# Nanobody design against a bacterial glyoxalase/bleomycin resistance/dioxygenase family protein

Target sequence: MIDVERVDYIRVPVKDIEEAKRFYGELLGLPLNPNSPDEDWVEYEAGNVTLAVMTPHTHDYEFTPLPPGTLALRVADVAEAKAKLEAAGVQVNDMWDSGLCRGAGTRDPSGNPILLHRRYAPYPDGSKP

Starting nanobody, numbered sequentially along the chain: QVQLQESGGGLVQAGGSLRLSCAASGRTFSLFSQGWFRQAPGTEREFVAAITWSGGSTYYADSVKGRFTISIDKAKNTVYLQMNSLKPEDTAVYYCAALEWDDDDFFHQYWGQGTQVTVSS

The predicted pose of the binder on its target:
């Protein structure tokens, strides 16, 4: 059996790299990897995984946004994060509460679905989020 | 659209029991889960219990585990909350809530109007 250690990165296709840099780097505040491999492939650190933001058209791919549910980004407080995005002009859906998690859906400038997410119930192993 | 109608609230003595009902109407085939939240005056709304439509999985807040039981009658599109061993701290307005998957795999949440439960000592 192979031993998978972690998810190293998730590719995030975008239409415009400079728009994406403003969103992921400035608005979301994700740290930039200064050794990103080229100007059309920029890496942002999301804690336990890297978001590889790239333009598909410069790599001979047609643009297709991520499927729904691909990016659930943990925030400390969903209502606060929603308010901050709305103040910056980003539309964010109404917050929901499942009894385990709170969430609010939004989209990046290229239409990629993004879920602002916070689990507040203990995990099944009893650890706390 | 989905509409939720609670019933069964009222006044009950500590140690007593009450059963809440929540009838769902409209386009219920897209619902993921249904359950209850509650809110006492001067507090935030808090989760009580939920049940999934498809799998019959149930979830309870720690404060009600062992005392409350959630169940579903899919034929009547109705979810029930059996509340036993009631305590004065269970006094609140109880809101039925349902989560629906939309076409973008985000949740949309529906709320009932609320039903008062008052537990006297």
């Amino acid at each position: 059996m192979i031993d998978v250690e972690r998810v190293d990165y998730i590719r995030v296709p975008v239409k415009d790299i400079e728009e994406a840099k403003r969103f992921y780097g400035e608005l979301l505040g994700l740290p930039l990897n200064p050794n990103s491999p080229d100007e059309d492939w920029v890496e942002y650190e999301a804690g336990n995984v890297t978001l590889a933001v790239m333009t598909p058209h410069t790599h001979d791919y047609e643009f297709t946004p991520l499927p729904p549910g691909t990016l659930a980004l943990r925030v400390a407080d969903v209502a606060e994060a929603k308010a901050k995005l709305e103040a910056a002009g980003v539309q964010v859906n109404d917050m929901w509460d499942s009894g385990l998690c709170r969430g609010a859906g939004t989209r990046d400038p290229s239409g990629n679905p993004i879920l602002l997410h916070r689990r507040y119930a203990p995990y099944p192993d009893g650890s706390k989020p | 659209q989905v509409q939720l109608q609670e019933s069964g609230g009222g006044l009950v003595q500590a140690g007593g029991s009450l059963r809440l009902s929540c009838a769902a109407s409209g386009r219920t085939f897209s619902l993921f889960s249904q359950g209850w939240f509650r809110q006492a005056p001067g507090t935030e709304r808090e989760f009580v219990a939920a049940i999934t439509w498809s799998g019959g999985s149930t979830y309870y807040a720690d404060s009600v585990k062992g005392r409350f039981t959630i169940s579903i009658d899919k034929a009547k599109n109705t979810v029930y909350l059996q509340m036993n061993s009631l305590k004065p701290e269970d006094t609140a307005v109880y809101y039925c809530a349902a989560l629906e998957w939309d076409d973008d795999d985000f949740f949309h949440q529906y709320w009932g109007q609320g039903t008062q439960v008052t537990v006297s000592s």

All structures here are predicted, and each outcome is computed from the modelled interface rather than measured.

## 1. F106->Y, F107->L

In the binder's CDR3, F106 rests against target G105, P113, I114 and L115, and F107 against target W96. The variant scores below the starting design, which remains the parent sequence. Y106 hydrogen-bonds to the target's T106 backbone but loses I114 and L115. L107 keeps W96, and binder H108 gains target N93. The new polar bond may not repay the lost hydrophobic contact.

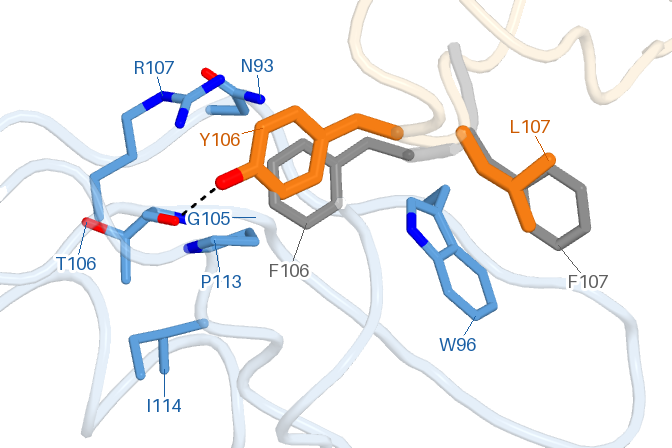
F106->Y and F107->L near target W96, G105, T106 and P113, with old side chains gray, new ones orange and target residues blue. Each close-up shows one of several predicted models, with close polar atoms joined by dashes; the discussion ignores those that don't recur across predictions.

## 2. Y59->I, L99->T, F106->D, F107->Y

Y59 in CDR2 touches target L100, and L99 in CDR3 touches target W96 and S98. F106 and F107 cover the target's P113 patch and W96. This combination scores far below the parent sequence, and no reliable complex is predicted. Putting a carboxylate on a nonpolar patch is a plausible cause, though any of the changes could contribute.

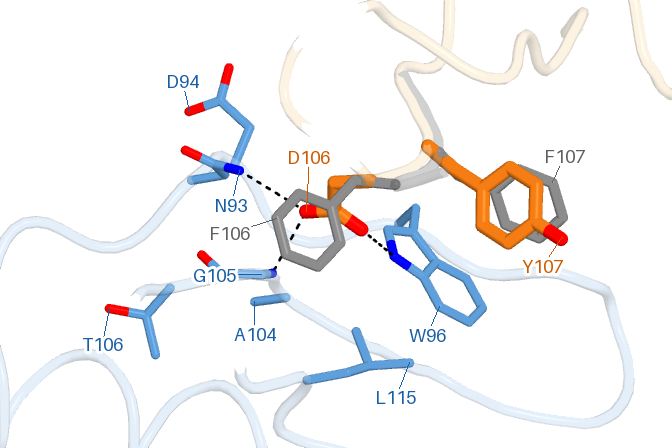
F106->D and F107->Y with target W96, G105, T106 and L115.

## 3. L99->Y, F107->Y

Both original side chains lie against target W96, and L99 also reaches target S98. The double tyrosine scores far below the parent sequence. Its placement on the target is uncertain, perhaps because the space around W96 cannot take the added bulk and hydroxyl groups.

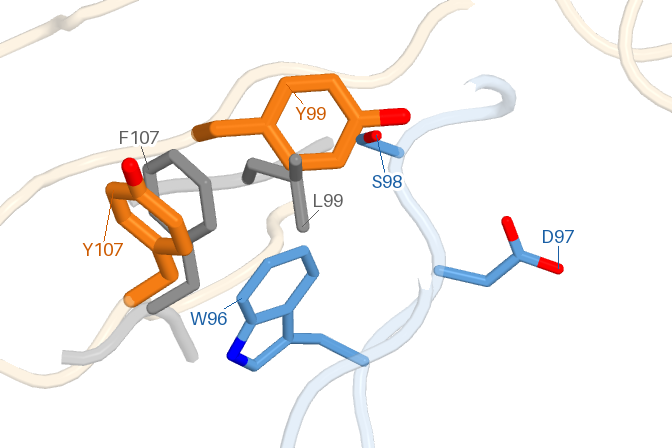
L99->Y and F107->Y beside target W96, D97 and S98.

## 4. Y59->F, D105->G

Y59 sits against target L100, and D105 in CDR3 against target P68. The pair scores above the parent sequence and is carried forward. F59 keeps L100, while G105 only grazes P68. Removing polar groups beside nonpolar residues may lower the cost of shedding water, and glycine may let the loop relax.

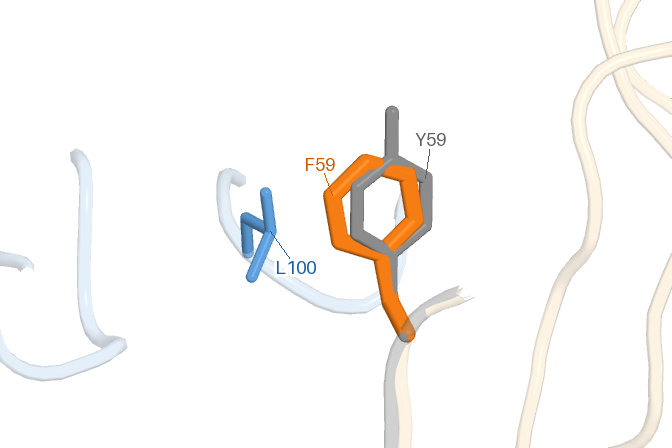
Y59->F next to target L100.

## 5. L99->F, F106->M

L99 contacts target W96 and S98, while F106 covers the patch around target P113. Together the changes score far below the parent sequence, with no dependable pose. Both new residues are hydrophobic, so shape is the likelier problem: a ring may crowd position 99, or flexible methionine may replace a flat ring poorly.

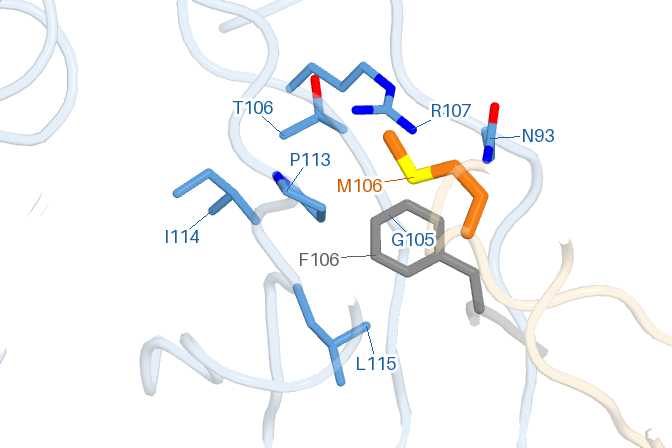
F106->M among target G105, P113, I114 and L115.

## 6. L31->I, S33->T, F107->L, H108->D

Of these residues, only F107 has a consistent contact, with target W96. CDR1's L31 and S33 and CDR3's H108 have none. The variant scores level with the parent sequence and is not kept. L107 still meets W96 and the other new residues stay free, while binder F106 loses target I114. Position 107 apparently does not require an aromatic ring.

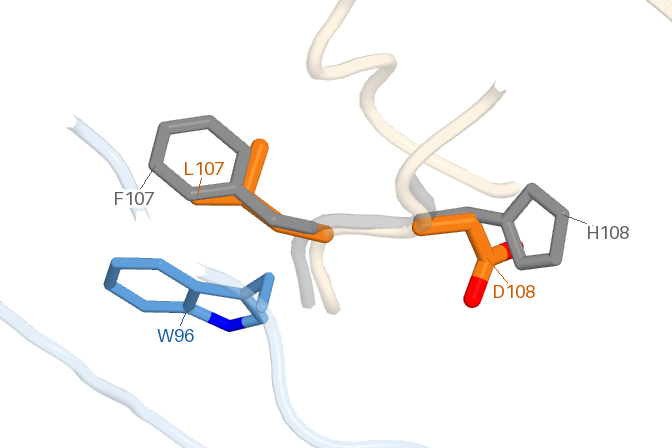
F107->L and H108->D with target W96.

## 7. F32->H, S54->I, E100->V, F107->L

F32 (CDR1), S54 (CDR2) and E100 (CDR3) make no lasting contact with the target, whereas F107 touches target W96. Scoring above the parent sequence, this variant takes its place. L107 retains W96, binder F106 trades target I114 for target R107, and the other changed positions still make no regular contact. F107->L also appeared in variants that did not improve, so the other changes may help indirectly, perhaps through loop shape.

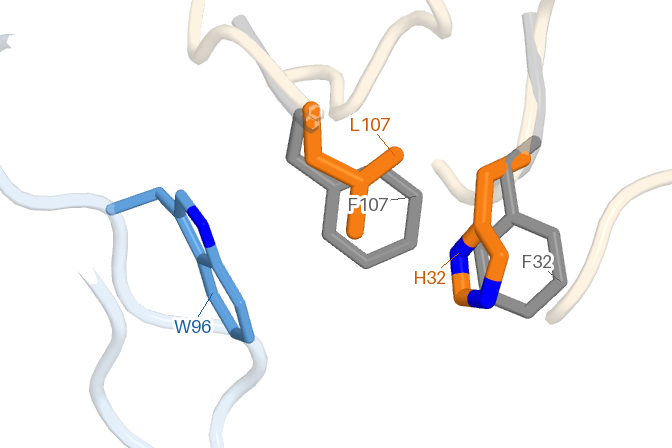
F107->L and F32->H, with target W96 drawn.

## 8. L99->V, D104->E

L99 leans on target W96 and S98, and D104 in CDR3 forms a salt bridge with target R107. These conservative changes score far below the parent sequence. E104 preserves the bridge, but V99 loses W96 and only brushes target D97 and S98. Binder F106 and H108 pick up target T106 and N93, respectively. Valine is probably too short, though the longer acid could also shift the loop.

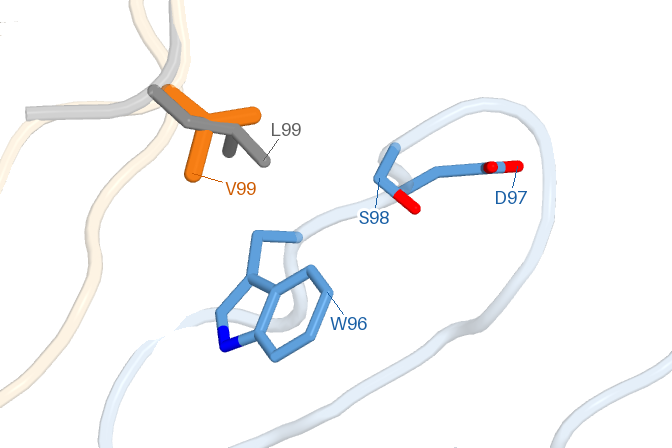
L99->V near target W96, D97 and S98.

## 9. L99->I, D104->V, G105->L, H108->T

In the parent sequence, L99 meets target W96 and S98, and D104 pairs with target R107. G105 and H108 lightly touch target P68 and N93, respectively. The result scores far below the parent sequence. I99 keeps leucine's partners and L105 settles against P68, but T108 loses N93 and V104 cannot form the salt bridge. That lost charge pair is a likely contributor.

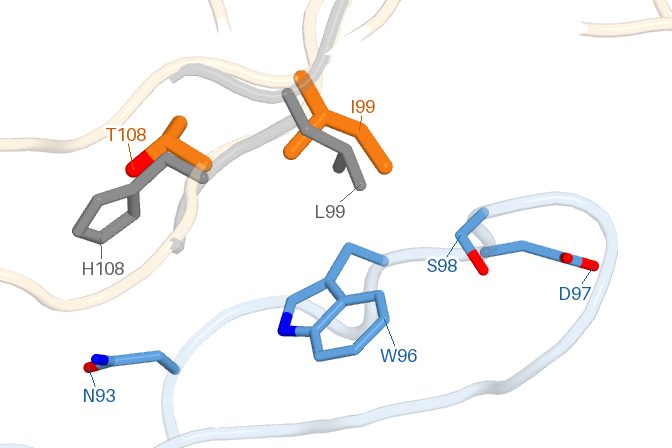
L99->I and H108->T with target N93, W96 and S98.

## 10. F29->D, L31->I, F59->Y, H108->E

F29 and L31 in CDR1 have no regular partner, F59 touches target L100, and H108 skims target N93. The variant scores about the same as the parent sequence, which stays. Y59 hydrogen-bonds to the target's S98 backbone and contacts S98, G99 and L100, while D29, I31 and E108 engage nothing consistently. The new bond may only repay the cost of burying the hydroxyl.

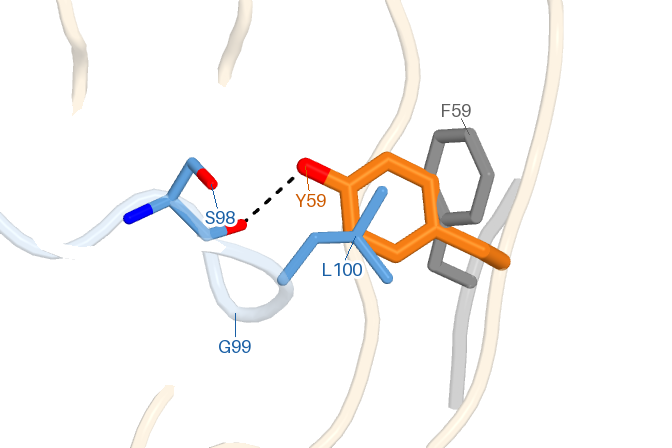
F59->Y beside target S98, G99 and L100.

## 11. F29->D, T52->I

Neither F29 in CDR1 nor T52 in CDR2 holds a contact with the target. This variant scores above the parent sequence, and both changes are carried forward. D29 and I52 make no persistent contact either, so the contacts do not explain the gain. F29->D was also in the level variant 10, which hints at I52 without isolating it.

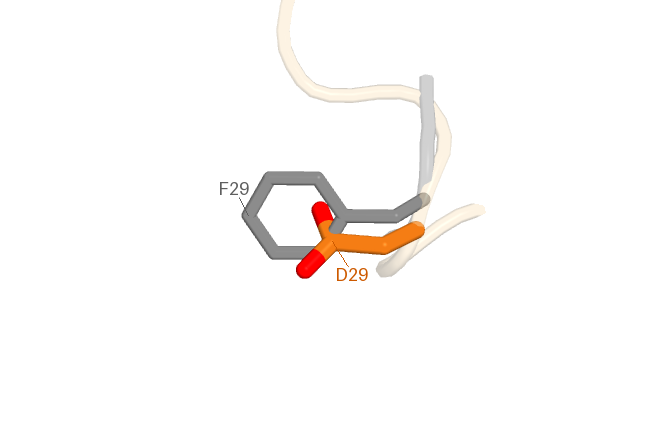
F29->D, with no target residue close enough to draw.

## 12. D104->N, L107->Y

D104 supplies the salt bridge to target R107, and L107 lies on target W96. The pair scores far below the parent sequence. Y107 still reaches W96, but N104 makes only glancing contact with target P68 and R107. Asparagine is close to aspartate in size, which suggests that the charge matters, although tyrosine may share the blame.

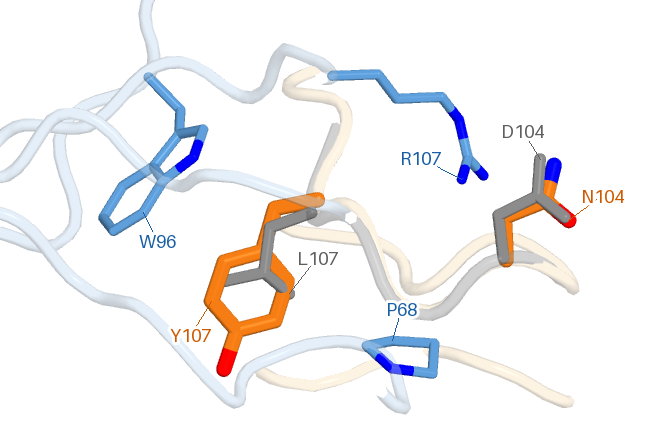
D104->N and L107->Y with target P68, W96 and R107.

## 13. L31->I, Q34->T, I54->S, F59->Y

L31 and Q34 in CDR1 and I54 in CDR2 lack stable target contacts, while F59 rests on target L100. The variant scores on a par with the parent sequence and is set aside. Y59 keeps L100 and again bonds to the target's S98 backbone, and the other positions remain unengaged. Either ring seems to suit position 59.

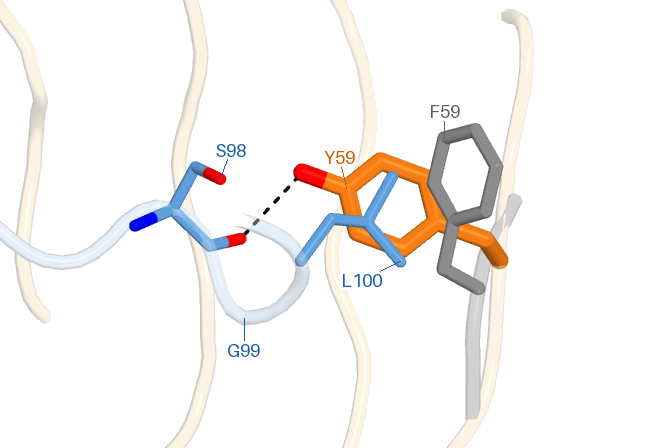
F59->Y with target S98, G99 and L100.

## 14. A50->G, L99->F, G105->D, L107->I

A50 in CDR2 just reaches target S98, and G105 just reaches target P68. L99 and L107 both contact target W96, with L99 also on S98. This set scores far below the parent sequence and yields no trustworthy pose. As in variants 3 and 5, an aromatic at 99 accompanies the loss of a clear placement, which suggests crowding.

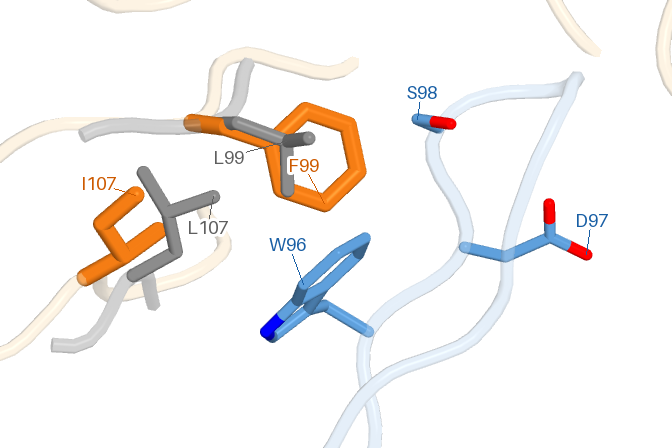
L99->F and L107->I near target W96, D97 and S98, with the variant laid onto the parent sequence's pose.

## 15. D104->Y, L107->I

D104 pairs with target R107, and L107 sits against target W96. With both changed, the design scores far below the parent sequence. I107 maintains the W96 contact, but Y104 only grazes target P68 and R107. The missing salt bridge is again a likely cause, and isoleucine's branching near the backbone may add strain.

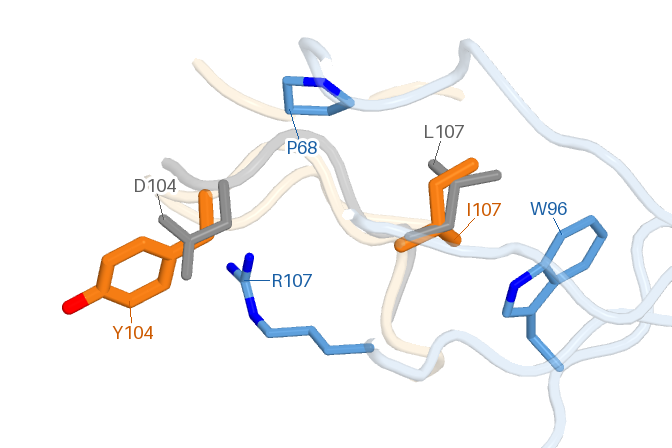
D104->Y and L107->I with target P68, W96 and R107.

## 16. L107->F, Q109->R

L107 touches target W96. Q109 in CDR3 lies against target W96 and D97 and hydrogen-bonds to the D97 backbone. The variant scores far below the parent sequence, and the prediction finds no convincing arrangement. Earlier parent sequences accommodated F107, so R109 is the stronger suspect. Although its charge complements D97, arginine may be too long to reproduce glutamine's backbone bond.

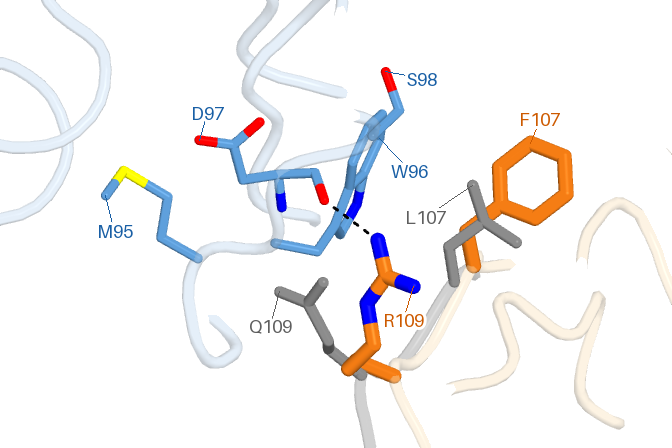
Q109->R and L107->F beside target M95, W96, D97 and S98.

## 17. G105->T, L107->I

G105 makes slight contact with target P68, and L107 rests on target W96. The changes score far below the parent sequence. T105 gains target P113 and a backbone hydrogen bond to target T70, and I107 keeps W96. However, the unchanged binder D104 loses its salt bridge to target R107. The β-branched residues may reshape CDR3 and pull the acid away.

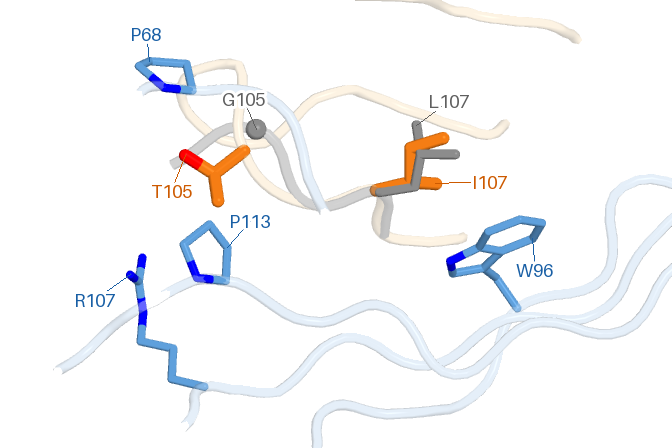
G105->T and L107->I with target P68, W96, R107 and P113.

## Final design and what the target favors

Variant 11 is the best overall, scoring far above the start with a confidently predicted interface. It carries F29->D, F32->H, T52->I, S54->I, Y59->F, E100->V, D105->G and F107->L.

Final sequence: QVQLQESGGGLVQAGGSLRLSCAASGRTDSLHSQGWFRQAPGTEREFVAAIIWIGGSTFYADSVKGRFTISIDKAKNTVYLQMNSLKPEDTAVYYCAALVWDDDGFLHQYWGQGTQVTVSS

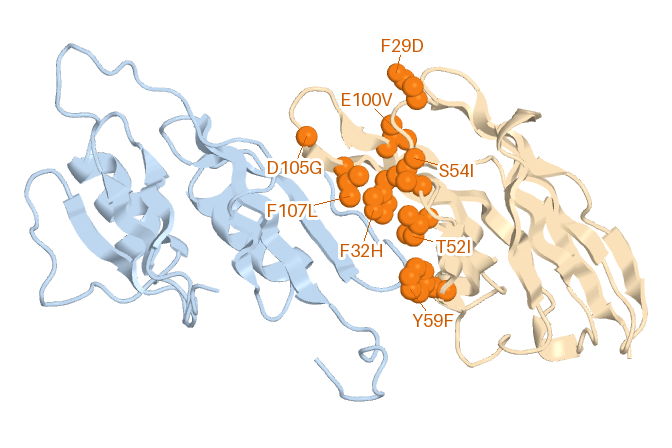
The final complex, with the target pale blue, the binder pale orange and side chains that differ from the start as orange spheres.

The predictions favor a close hydrophobic fit around the target's W96–L100 loop. Binder L99, L107 and Q109 surround W96, and Q109 also bonds to the D97 backbone. Framework F37 and F47 meet target D97 and G99, and an aromatic at 59 covers target L100. Leucine is preferred at 99, while leucine or phenylalanine serves at 107.

Beside the neighboring target strands, the predictions favor phenylalanine at 106, against target G105, R107 and P113, and aspartate at 104 for the salt bridge to target R107. Glycine at 105 may help the loop hold that geometry.

They disfavor replacing L99, D104 or F106, as well as arginine at 109 and tyrosine or isoleucine at 107, although each of these changes came with others. Extra hydrogen bonds are no guarantee of better predicted binding, especially when they come at the expense of the salt bridge or existing hydrophobic contacts.